The target is the PH domain of mouse FYVE, RhoGEF and PH domain-containing protein 2.

Target sequence, whose residues carry no prefix: TLLREGPVLKISFRRSDPMERYLVLFNNMLLYCVPRVLQVGAQFQVRTRIDVAGMKVRELTDAEFPHSFLVSGKQRTLELQARSRDEMVSWMQACQAAID

Starting antibody Fv, with heavy (H:) and light (L:) chains each numbered sequentially: VH: QVQLQESGPGLVKPSETLSLTCSVSGAHIFLFFAIWIRQPAGKGLEWIGRFHVFRRPKYNPSLRSRVTMSVDTSKNQFSLKLTSVTAADTAVYYCARAFSIDDTTSVIAYWGQGTLVTVSS VL: DIQMTQSPATLSASVGDRVSITCRASQSISDYLAWYQQKPGKAPKLLIYKASNLLSGVPSRFSGSGSGSEFTLTISSLQPDDFAIYYCQQDYDYPLTFGQGTKVEIK

Computed backbone of the complex, before any changes:
């Protein structure tokens, strides 16, 4: 069941560049997607699937950038940034609801 | 699909401020570094700077004292101001955006068509 | 600032020729190097990123090689559409800097 989808930023390890990403949250998994470069057709492709089982989410209040949150799972840990606090809270609530 | 278009006056008097705006369609400006690059006639490309609403701006040190970039997220536009212009600032000005290819690499893949700004009395 | 120096400045060639353009950085930039093509009156067009990766939609006759401080763009069989100015650009450190350009023109 699709619960939420939309764009977020991934913080680059190198120079902390904002990196466009797209998340698709289902009740059992989170898809972490990257945009395709100068492509016709499908706009995003799946990079990582994170099982909701064992997944954790938390706000990064000491982060260099505002509206940052962490999504940790068996497959990967993601440091993400939303466009606003409301968006961050909405993502975190959706993730927590799927976990519960 | 992503398009960028520069706008602003094509003629600016010496000592005044050059102001340009880039309108972006097809992507939210939050998602990328906004970039300005210029090219004097018959010459090479000069990176002016890059900006993001939640990052400190980076400007070319050669222009830093005279450059300000800003963004208007409600209009999905970003802007360049260059103060105290001289004839040396005559160039085609391009707006552009970065595109992240992987976790370590960004490229300047999307460019506007460019706008000529002439500094003359 | 990292200086990027291209050679040659002008390259005269015929359709079908194999041509190469060299770009040299004033310090190691690993493989953070891009190549652009620019035609008169147009914005630069990205061809190659990270030294050797061909952007989707760019003809396979274009290739890039090198790492560290010396890089090469090669066109294996020059076509009429390839007469343009080519720029390298380093993405290793700010300020981002471009080579001075190489004009490839008809002989």
């Amino acid at each position: 069941t699709l619960l939420r989808e939309g764009p977020v930023l991934k913080i680059s390890f190198r120079r902390s560049d904002p990196m466009e990403r797209y998340l698709v949250l289902f009740n059992n998994m989170l898809l972490y997607c990257v945009p395709r470069v100068l492509q016709v057709g499908a706009q995003f492709q799946v990079r990582t699937r994170i099982d909701v089982a064992g997944m954790k989410v938390r706000e990064l209040t000491d982060a260099e950038f505002p509206h940052s949150f962490l999504v940790s799972g068996k497959q990967r840990t993601l440091e993400l940034q939303a466009r606003s606090r409301d968006e961050m809270v909405s993502w975190m609530q959706a993730c927590q609801a799927a976990i519960d | 699909q992503v398009q960028l278009q520069e706008s602003g006056p094509g003629l600016v008097k010496p000592s005044e401020t050059l102001s340009l705006t880039c309108s972006v369609s097809g992507a939210h400006i939050f998602l990328f570094f906004a970039i300005w690059i210029r090219q004097p006639a018959g010459k090479g490309l000069e990176w002016i700077g890059r900006f993001h609403v939640f990052r400190r701006p980076k400007y070319n040190p050669s222009l830093r004292s005279r450059v300000t970039m800003s963004v208007d997220t409600s209009k999905n536009q970003f802007s360049l101001k260059l103060t105290s212009v001289t004839a040396a600032d005559t160039a085609v000005y391009y707006c552009a955006r970065a595109f992240s290819i992987d976790d370590t690499t960004s490229v300047i893949a999307y460019w506007g068509q460019g706008t000529l700004v002439t500094v003359s009395s | 600032d990292i200086q990027m120096t291209q050679s040659p400045a002008t390259l005269s060639a015929s359709v079908g020729d194999r041509v190469s353009i060299t770009c040299r950085a004033s310090q190691s930039i690993s493989d953070y190097l891009a190549w652009y093509q620019q035609k008169p009156g147009k914005a630069p067009k990205l061809l190659i990123y990270k030294a050797s990766n061909l952007l989707s939609g760019v003809p396979s006759r274009f290739s890039g090689s090198g790492s560290g401080s010396e890089f090469t763009l090669t066109i294996s069989s020059l076509q009429p559409d390839d007469f343009a100015i080519y720029y390298c650009q380093q993405d290793y450190d700010y300020p981002l800097t471009f080579g001075q350009g190489t004009k490839v023109e008809i002989k």

Every structure and binding outcome here is a computer prediction, not a measurement.

Is the antibody a worse binder after H:Phe32Leu than the starting design? No, it is predicted to bind about the same. In CDR-H1, H:Phe32 only grazes Pro18, and the smaller leucine makes no lasting contact. Elsewhere, H:Arg50 gains a salt bridge with Asp17, H:Phe54 meets Gln81, and H:Asp103 hydrogen bonds to the target's Tyr32, with no net benefit. The ring seems to contribute little, and the starting sequence remains the working design.

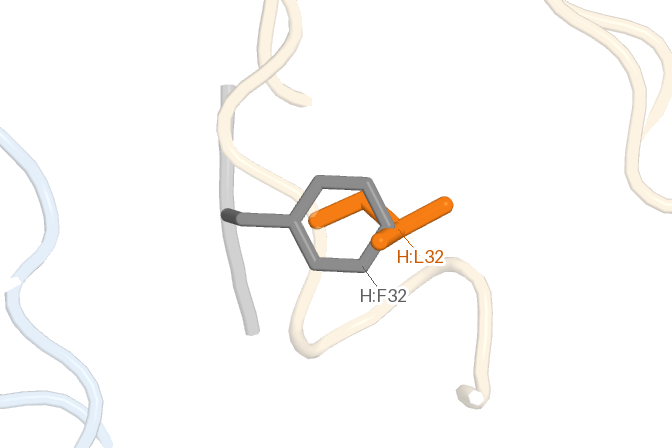
H:Phe32Leu, with the old side chain in gray and the new in orange; target residues, blue in close-ups, are too distant to be drawn here. Only one of the repeated predictions is pictured each time, with dashes for its possible hydrogen bonds; the description keeps to bonds found in a majority of the models.

Should we expect H:Phe30Tyr together with H:Leu31Tyr to boost binding? No, expect a steep decline. In the working design, H:Phe30 rests against Leu9, Ala82 and Arg83, while its CDR-H1 neighbour H:Leu31 lies on Pro7, Leu9 and Glu20. The edited antibody cannot be placed reliably on the target, so its contacts are unknown. Extra bulk and hydroxyl groups may fit this partly nonpolar strand surface poorly, but this step cannot separate the two edits. Neither is kept.

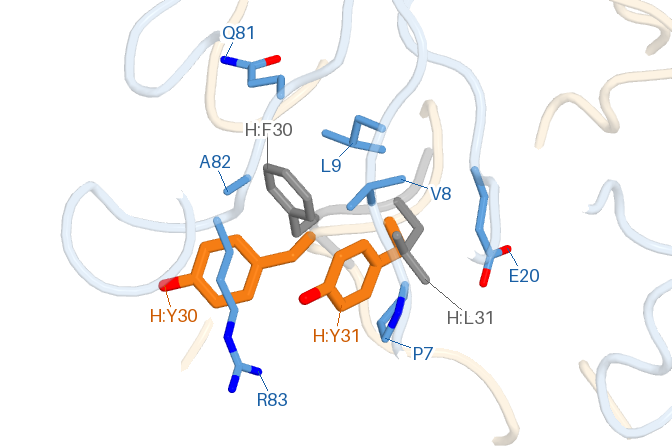
H:Phe30Tyr and H:Leu31Tyr beside Pro7, Val8, Leu9, Glu20, Gln81, Ala82 and Arg83.

Does H:His52Asn tend to improve binding or spoil it? It is predicted to spoil it badly. H:His52 in CDR-H2 sits against Pro18, and with asparagine there is no dependable model of the complex. Aromatic rings often pack well against proline, so the smaller amide may remove a useful surface or a support for the loop. The histidine stays.

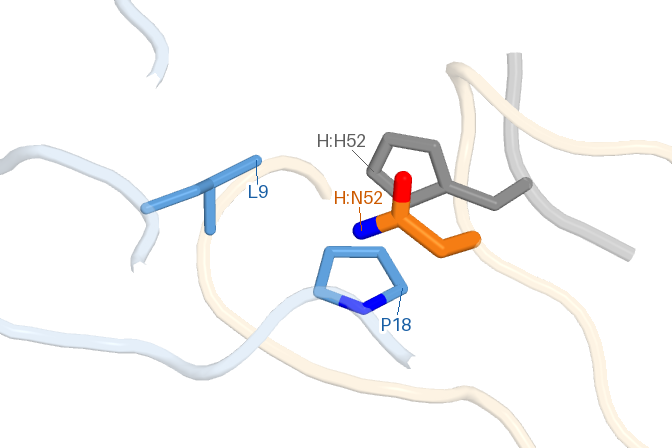
H:His52Asn with Leu9 and Pro18.

Is it correct to say that the H:Ser100Pro variant outperforms the working design? Yes, it is predicted to bind better. H:Ser100 in CDR-H3 touches Met19 and hydrogen bonds to Arg21. Proline gives up that bond but fits against Met19, Glu20 and Pro35. The gain comes despite the loss of the hydrogen bond from H:Arg55 to Gln81 and the contact between H:Tyr110 and Leu38. The nonpolar ring plausibly suits this patch and may also stiffen the loop. H:Ser100Pro enters the working design.

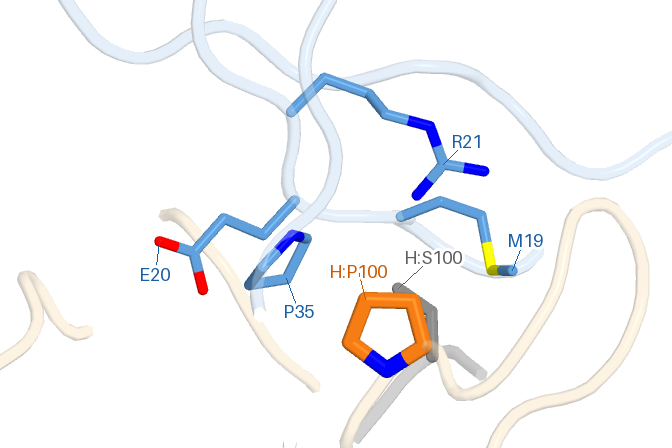
H:Ser100Pro among Met19, Glu20, Arg21 and Pro35.

Does the antibody bind the target better with L:Leu55Val? No, its modelled binding is worse. L:Leu55 in CDR-L2 touches Val37 on a target loop. The shorter valine touches Leu38 instead, and H:Tyr110 also regains its contact with Leu38. This exchange of nonpolar contacts does not clearly explain the decline. The working design keeps leucine.

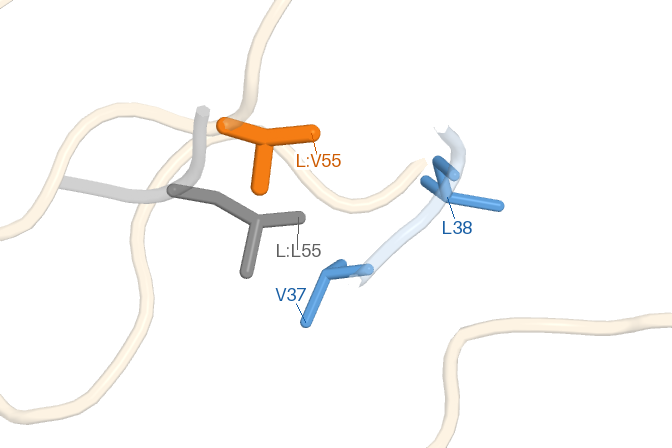
L:Leu55Val next to Val37 and Leu38.

Is the antibody a worse binder after H:Asp102Asn than the working design? Yes, it is predicted to bind worse. H:Asp102 in CDR-H3 only brushes Met19 and Arg21. Asparagine makes a backbone hydrogen bond with Arg21, and H:Arg55 recovers its bond to Gln81. Added bonds do not account for a loss, but removing a negative charge near Arg21 might, because electrostatic attraction needs no direct contact. The edit is dropped.

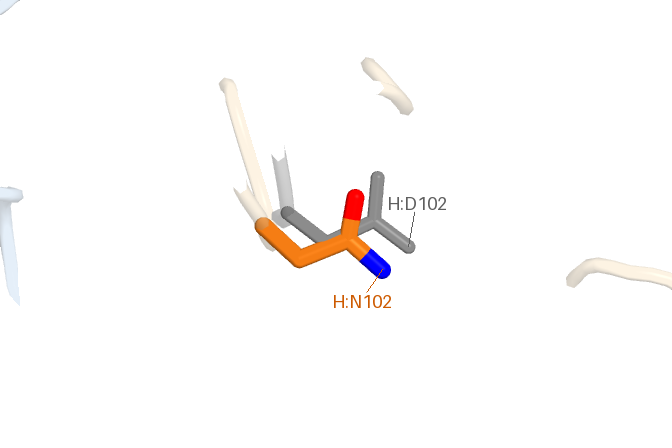
H:Asp102Asn, with no target residue near enough to be drawn.

Should we expect H:Phe30Ser combined with L:Leu55Trp to boost binding? No, expect a large drop. Before the edits, H:Phe30 covers Leu9, Gln81, Ala82 and Arg83, and L:Leu55 touches Val37. Afterwards, no trustworthy binding arrangement emerges. Serine may leave the first patch uncovered, and tryptophan may crowd the second, but either edit or both could be responsible. The working design is unchanged.

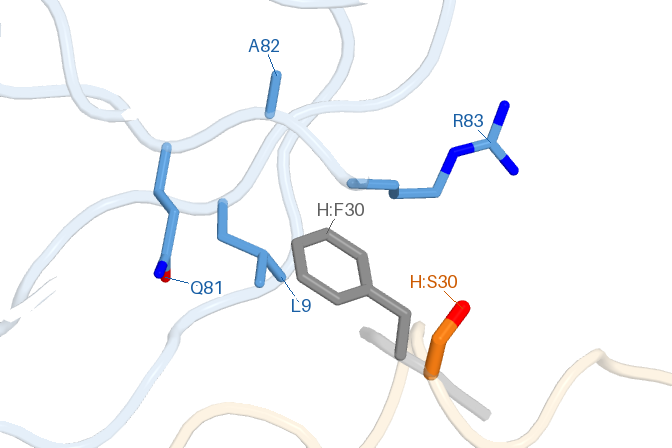
H:Phe30Ser with Leu9, Gln81, Ala82 and Arg83.

Does L:Leu55Ile tend to improve binding or spoil it? In the prediction it seems to do neither. Leucine's contact with Val37 disappears, and isoleucine finds no stable replacement, so that contact looks dispensable. Since isoleucine matches leucine in size and the smaller valine fares worse, side-chain volume may matter more here than touching the target. Leucine is retained.

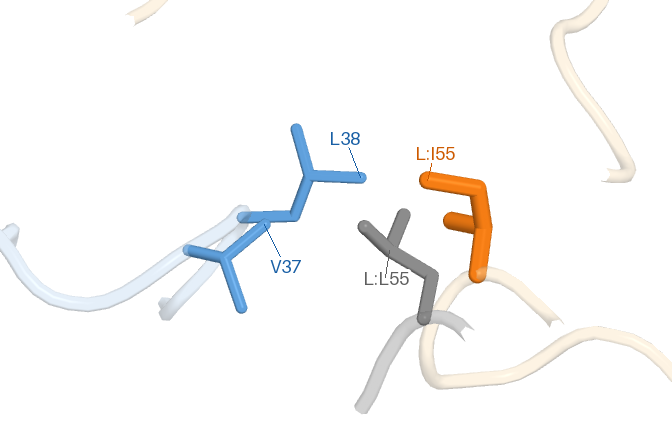
L:Leu55Ile beside Val37 and Leu38.

Is it correct to say that the H:Arg55Tyr variant outperforms the working design? No, it is predicted to underperform by a wide margin. H:Arg55 in CDR-H2 hydrogen bonds to the backbone of Ser16 and leans on Phe65. With tyrosine, the antibody's position is too uncertain to assign contacts. Arginine's long, flexible chain can pack while its tip donates hydrogen bonds, a combination that a rigid ring probably cannot reproduce here. The arginine stays.

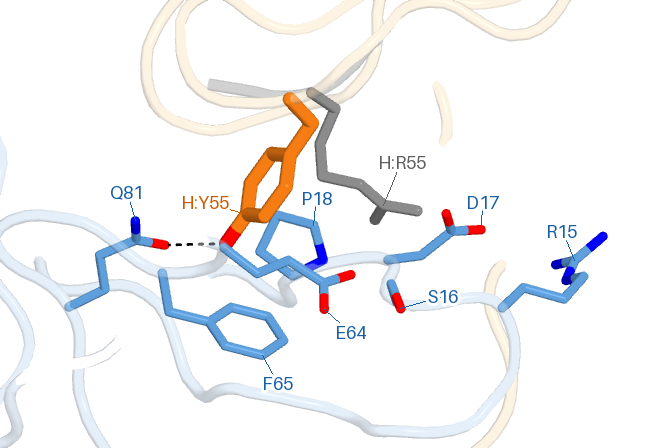
H:Arg55Tyr with Arg15, Ser16, Asp17, Pro18, Glu64, Phe65 and Gln81.

Does the antibody bind the target better with H:Phe30Tyr alone? No, computed binding is about the same. Tyrosine keeps phenylalanine's contacts with Leu9 and Arg83 but loses those with Gln81 and Ala82. Its hydroxyl is apparently tolerated. This points to H:Leu31Tyr, or the pairing of two tyrosines, as the trouble in the earlier double edit, although that step lacked H:Pro100. This edit is not carried forward.

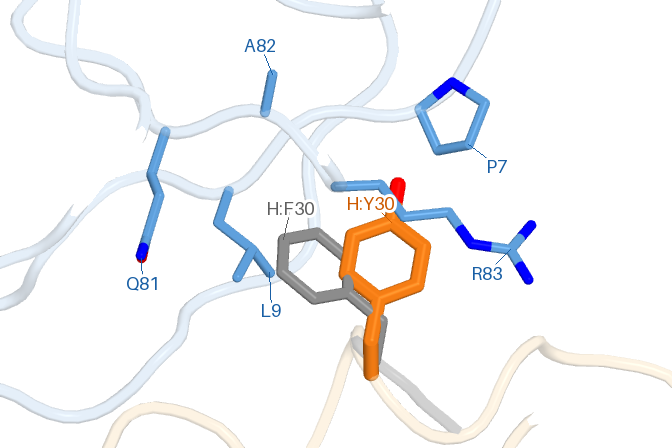
H:Phe30Tyr near Pro7, Leu9, Gln81, Ala82 and Arg83.

Is the antibody a worse binder after H:Phe30Trp than the working design? No, it is predicted to bind better. Tryptophan retains the contacts with Leu9, Ala82 and Arg83, lets go of Gln81, and extends onto Pro7 and Val8. Meanwhile, H:Asp103 gains a backbone hydrogen bond with Lys10, and H:His28 loses both its hydrogen bond and its packing with Arg83. The likely advantage is that the larger ring system covers more of the nonpolar strand. H:Phe30Trp joins H:Ser100Pro in the working design.

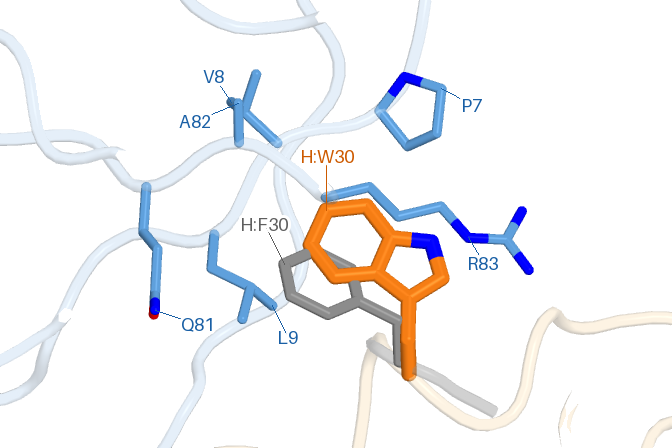
H:Phe30Trp with Pro7, Val8, Leu9, Gln81, Ala82 and Arg83.

Should we expect L:Leu55Ile together with L:Asp91Thr to boost binding? No, expect a sharp decline. L:Asp91 in CDR-L3 forms salt bridges with Arg14 and Arg15, plus a backbone hydrogen bond with Arg14. Threonine manages only a backbone bond with Arg15. L:Leu55 has no persistent contact in the current working design, whereas isoleucine reaches Val37 and Leu38. Other contacts shift too: H:Ala109 and H:Tyr110 meet Leu38, while H:Trp30 loses Val8 and H:Leu31 loses Leu9. Because L:Leu55Ile alone is neutral in an earlier step, the missing charge is the likelier cause. Both edits are set aside.

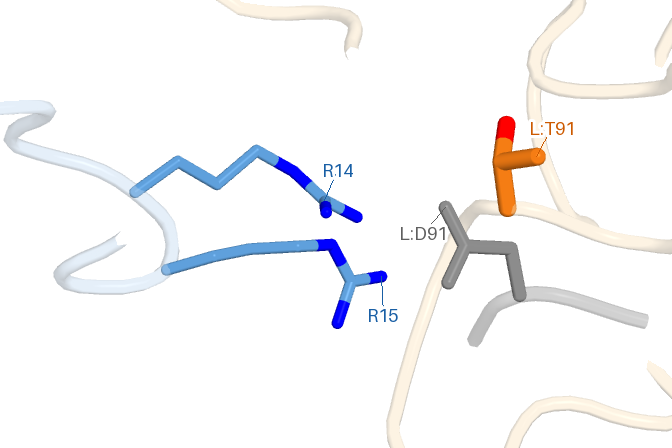
L:Asp91Thr beside Arg14 and Arg15.

Does L:Asp91Ser on its own tend to improve binding or spoil it? It is predicted to spoil it severely. Serine makes backbone hydrogen bonds with both Arg14 and Arg15, but the salt bridges are gone. H:Arg50 and L:Tyr94 gain polar contacts with Asp17, while H:Leu31 loses Leu9 and H:Asp103 loses its bond with Lys10. This single edit supports the inference that the arginine pair needs a negative partner, for which a small neutral side chain is no substitute. The aspartate stays.

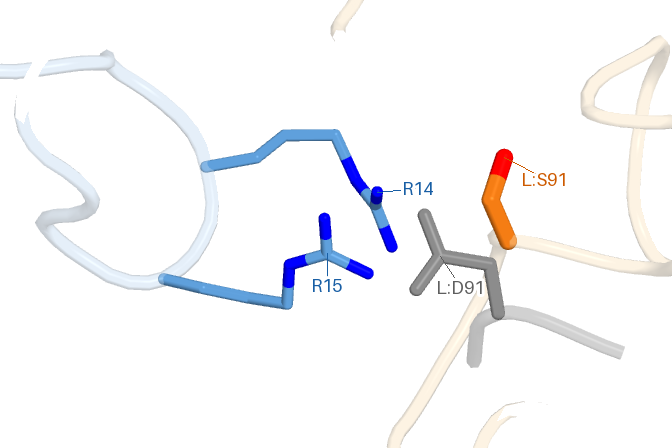
L:Asp91Ser with Arg14 and Arg15.

Is it correct to say that the H:Phe54Gly variant outperforms the working design? No, its predicted binding is far weaker. H:Phe54 in CDR-H2 lies against Pro66 and His67 on a target loop. Glycine holds no contact there, and H:Leu31 also slips off Leu9. Removing the ring probably costs valuable packing, and glycine may loosen the antibody loop as well. Phenylalanine is kept.

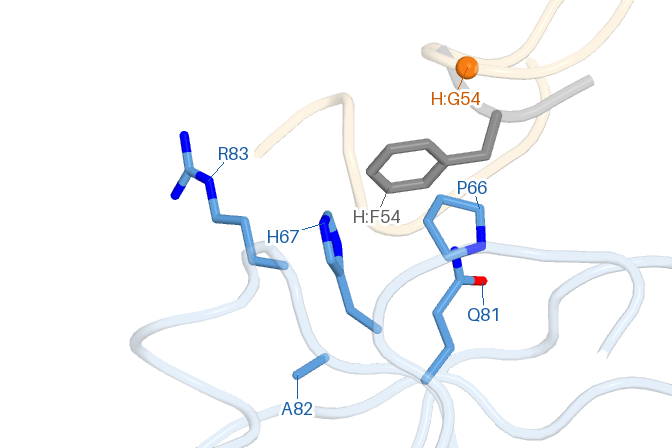
H:Phe54Gly with Pro66, His67, Gln81, Ala82 and Arg83.

Does the antibody bind the target better with H:His28Glu and H:Thr104Asp? Yes, it is predicted to bind better. In CDR-H1, H:His28 no longer has a stable partner, and glutamate forms a salt bridge with Arg83. In CDR-H3, H:Thr104 offers a backbone hydrogen bond with Ser12. Aspartate instead forms a salt bridge with Lys10, nestles against Ser12 and Phe13, and hydrogen bonds to the backbone of Phe13 and Arg14. Each edit places an acid beside a basic residue, which plausibly explains the gain, though their shares cannot be separated. Both enter the working design.

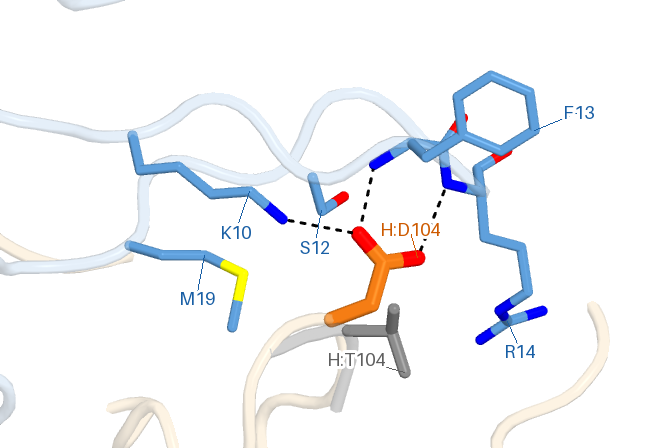
H:Thr104Asp among Lys10, Ser12, Phe13, Arg14 and Met19.

Is the antibody a worse binder after H:Asp102Gly and L:Tyr94Arg than the working design? Yes, it is predicted to bind far worse. L:Tyr94 in CDR-L3 rests against Arg15. Arginine forms a salt bridge with Asp17 but brings its positive charge close to that of Arg15. Glycine trades the faint contacts of H:Asp102 with Met19 and Arg21 for a backbone hydrogen bond with Arg21. Nearby, H:Asp103 loses its salt bridge with Arg21 and its bond with Lys10, and H:Asp104 loses Ser12. New salt bridges from H:Arg50 to Asp17 and H:Arg97 to Glu20 do not compensate. Both edits make the antibody more positive against a basic surface, a plausible cause that cannot be pinned on either alone. Neither is kept.

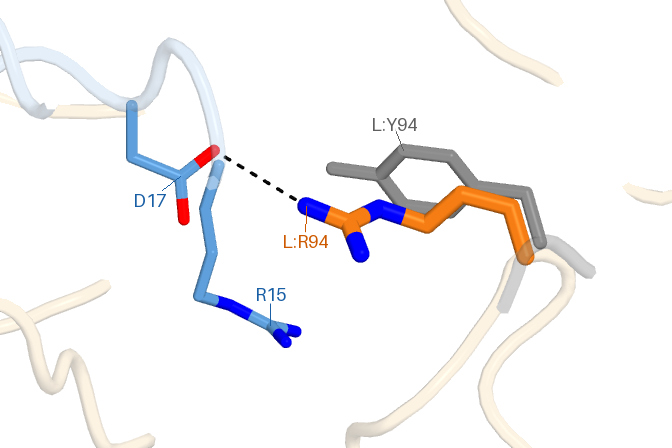
L:Tyr94Arg beside Arg15 and Asp17.

The best design overall carries H:His28Glu, H:Phe30Trp, H:Ser100Pro and H:Thr104Asp, with the light chain unchanged. It is predicted to bind far better than the starting design, and its interface is modelled with confidence.

Final sequence: VH: QVQLQESGPGLVKPSETLSLTCSVSGAEIWLFFAIWIRQPAGKGLEWIGRFHVFRRPKYNPSLRSRVTMSVDTSKNQFSLKLTSVTAADTAVYYCARAFPIDDDTSVIAYWGQGTLVTVSS VL: DIQMTQSPATLSASVGDRVSITCRASQSISDYLAWYQQKPGKAPKLLIYKASNLLSGVPSRFSGSGSGSEFTLTISSLQPDDFAIYYCQQDYDYPLTFGQGTKVEIK

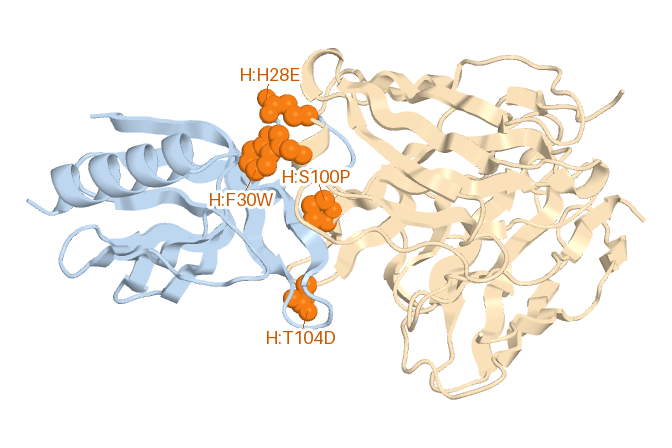
The whole final complex, with the target in pale blue, the antibody in pale orange and the side chains that differ from the start as orange spheres.

The predictions favor a binder that meets this target's basic residues with acids. L:Asp91 faces Arg14 and Arg15, and H:Asp103 pairs with Arg21, Arg47 and Arg76. H:Asp104 and H:Glu28, tested only together, engage Lys10 and Arg83 respectively. Even the lightly touching H:Asp102 appears worth keeping.

They also favor rings on the less polar patches: a large aromatic at H:Trp30 across Pro7, Val8 and Leu9, H:Pro100 against Met19 and Pro35, H:Phe54 on Pro66 and His67, and H:His52 on Pro18. H:Arg55 supplies a long hydrogen-bond donor for the Ser16 backbone, while L:Leu55 tolerates isoleucine better than valine.

The changes to avoid, by these predictions, are neutralizing the acids, stripping the rings from CDR-H2 and replacing H:Arg55 with tyrosine. Paired edits suggest, less firmly, avoiding extra bulk at H:Leu31 and positive charge beside Arg15.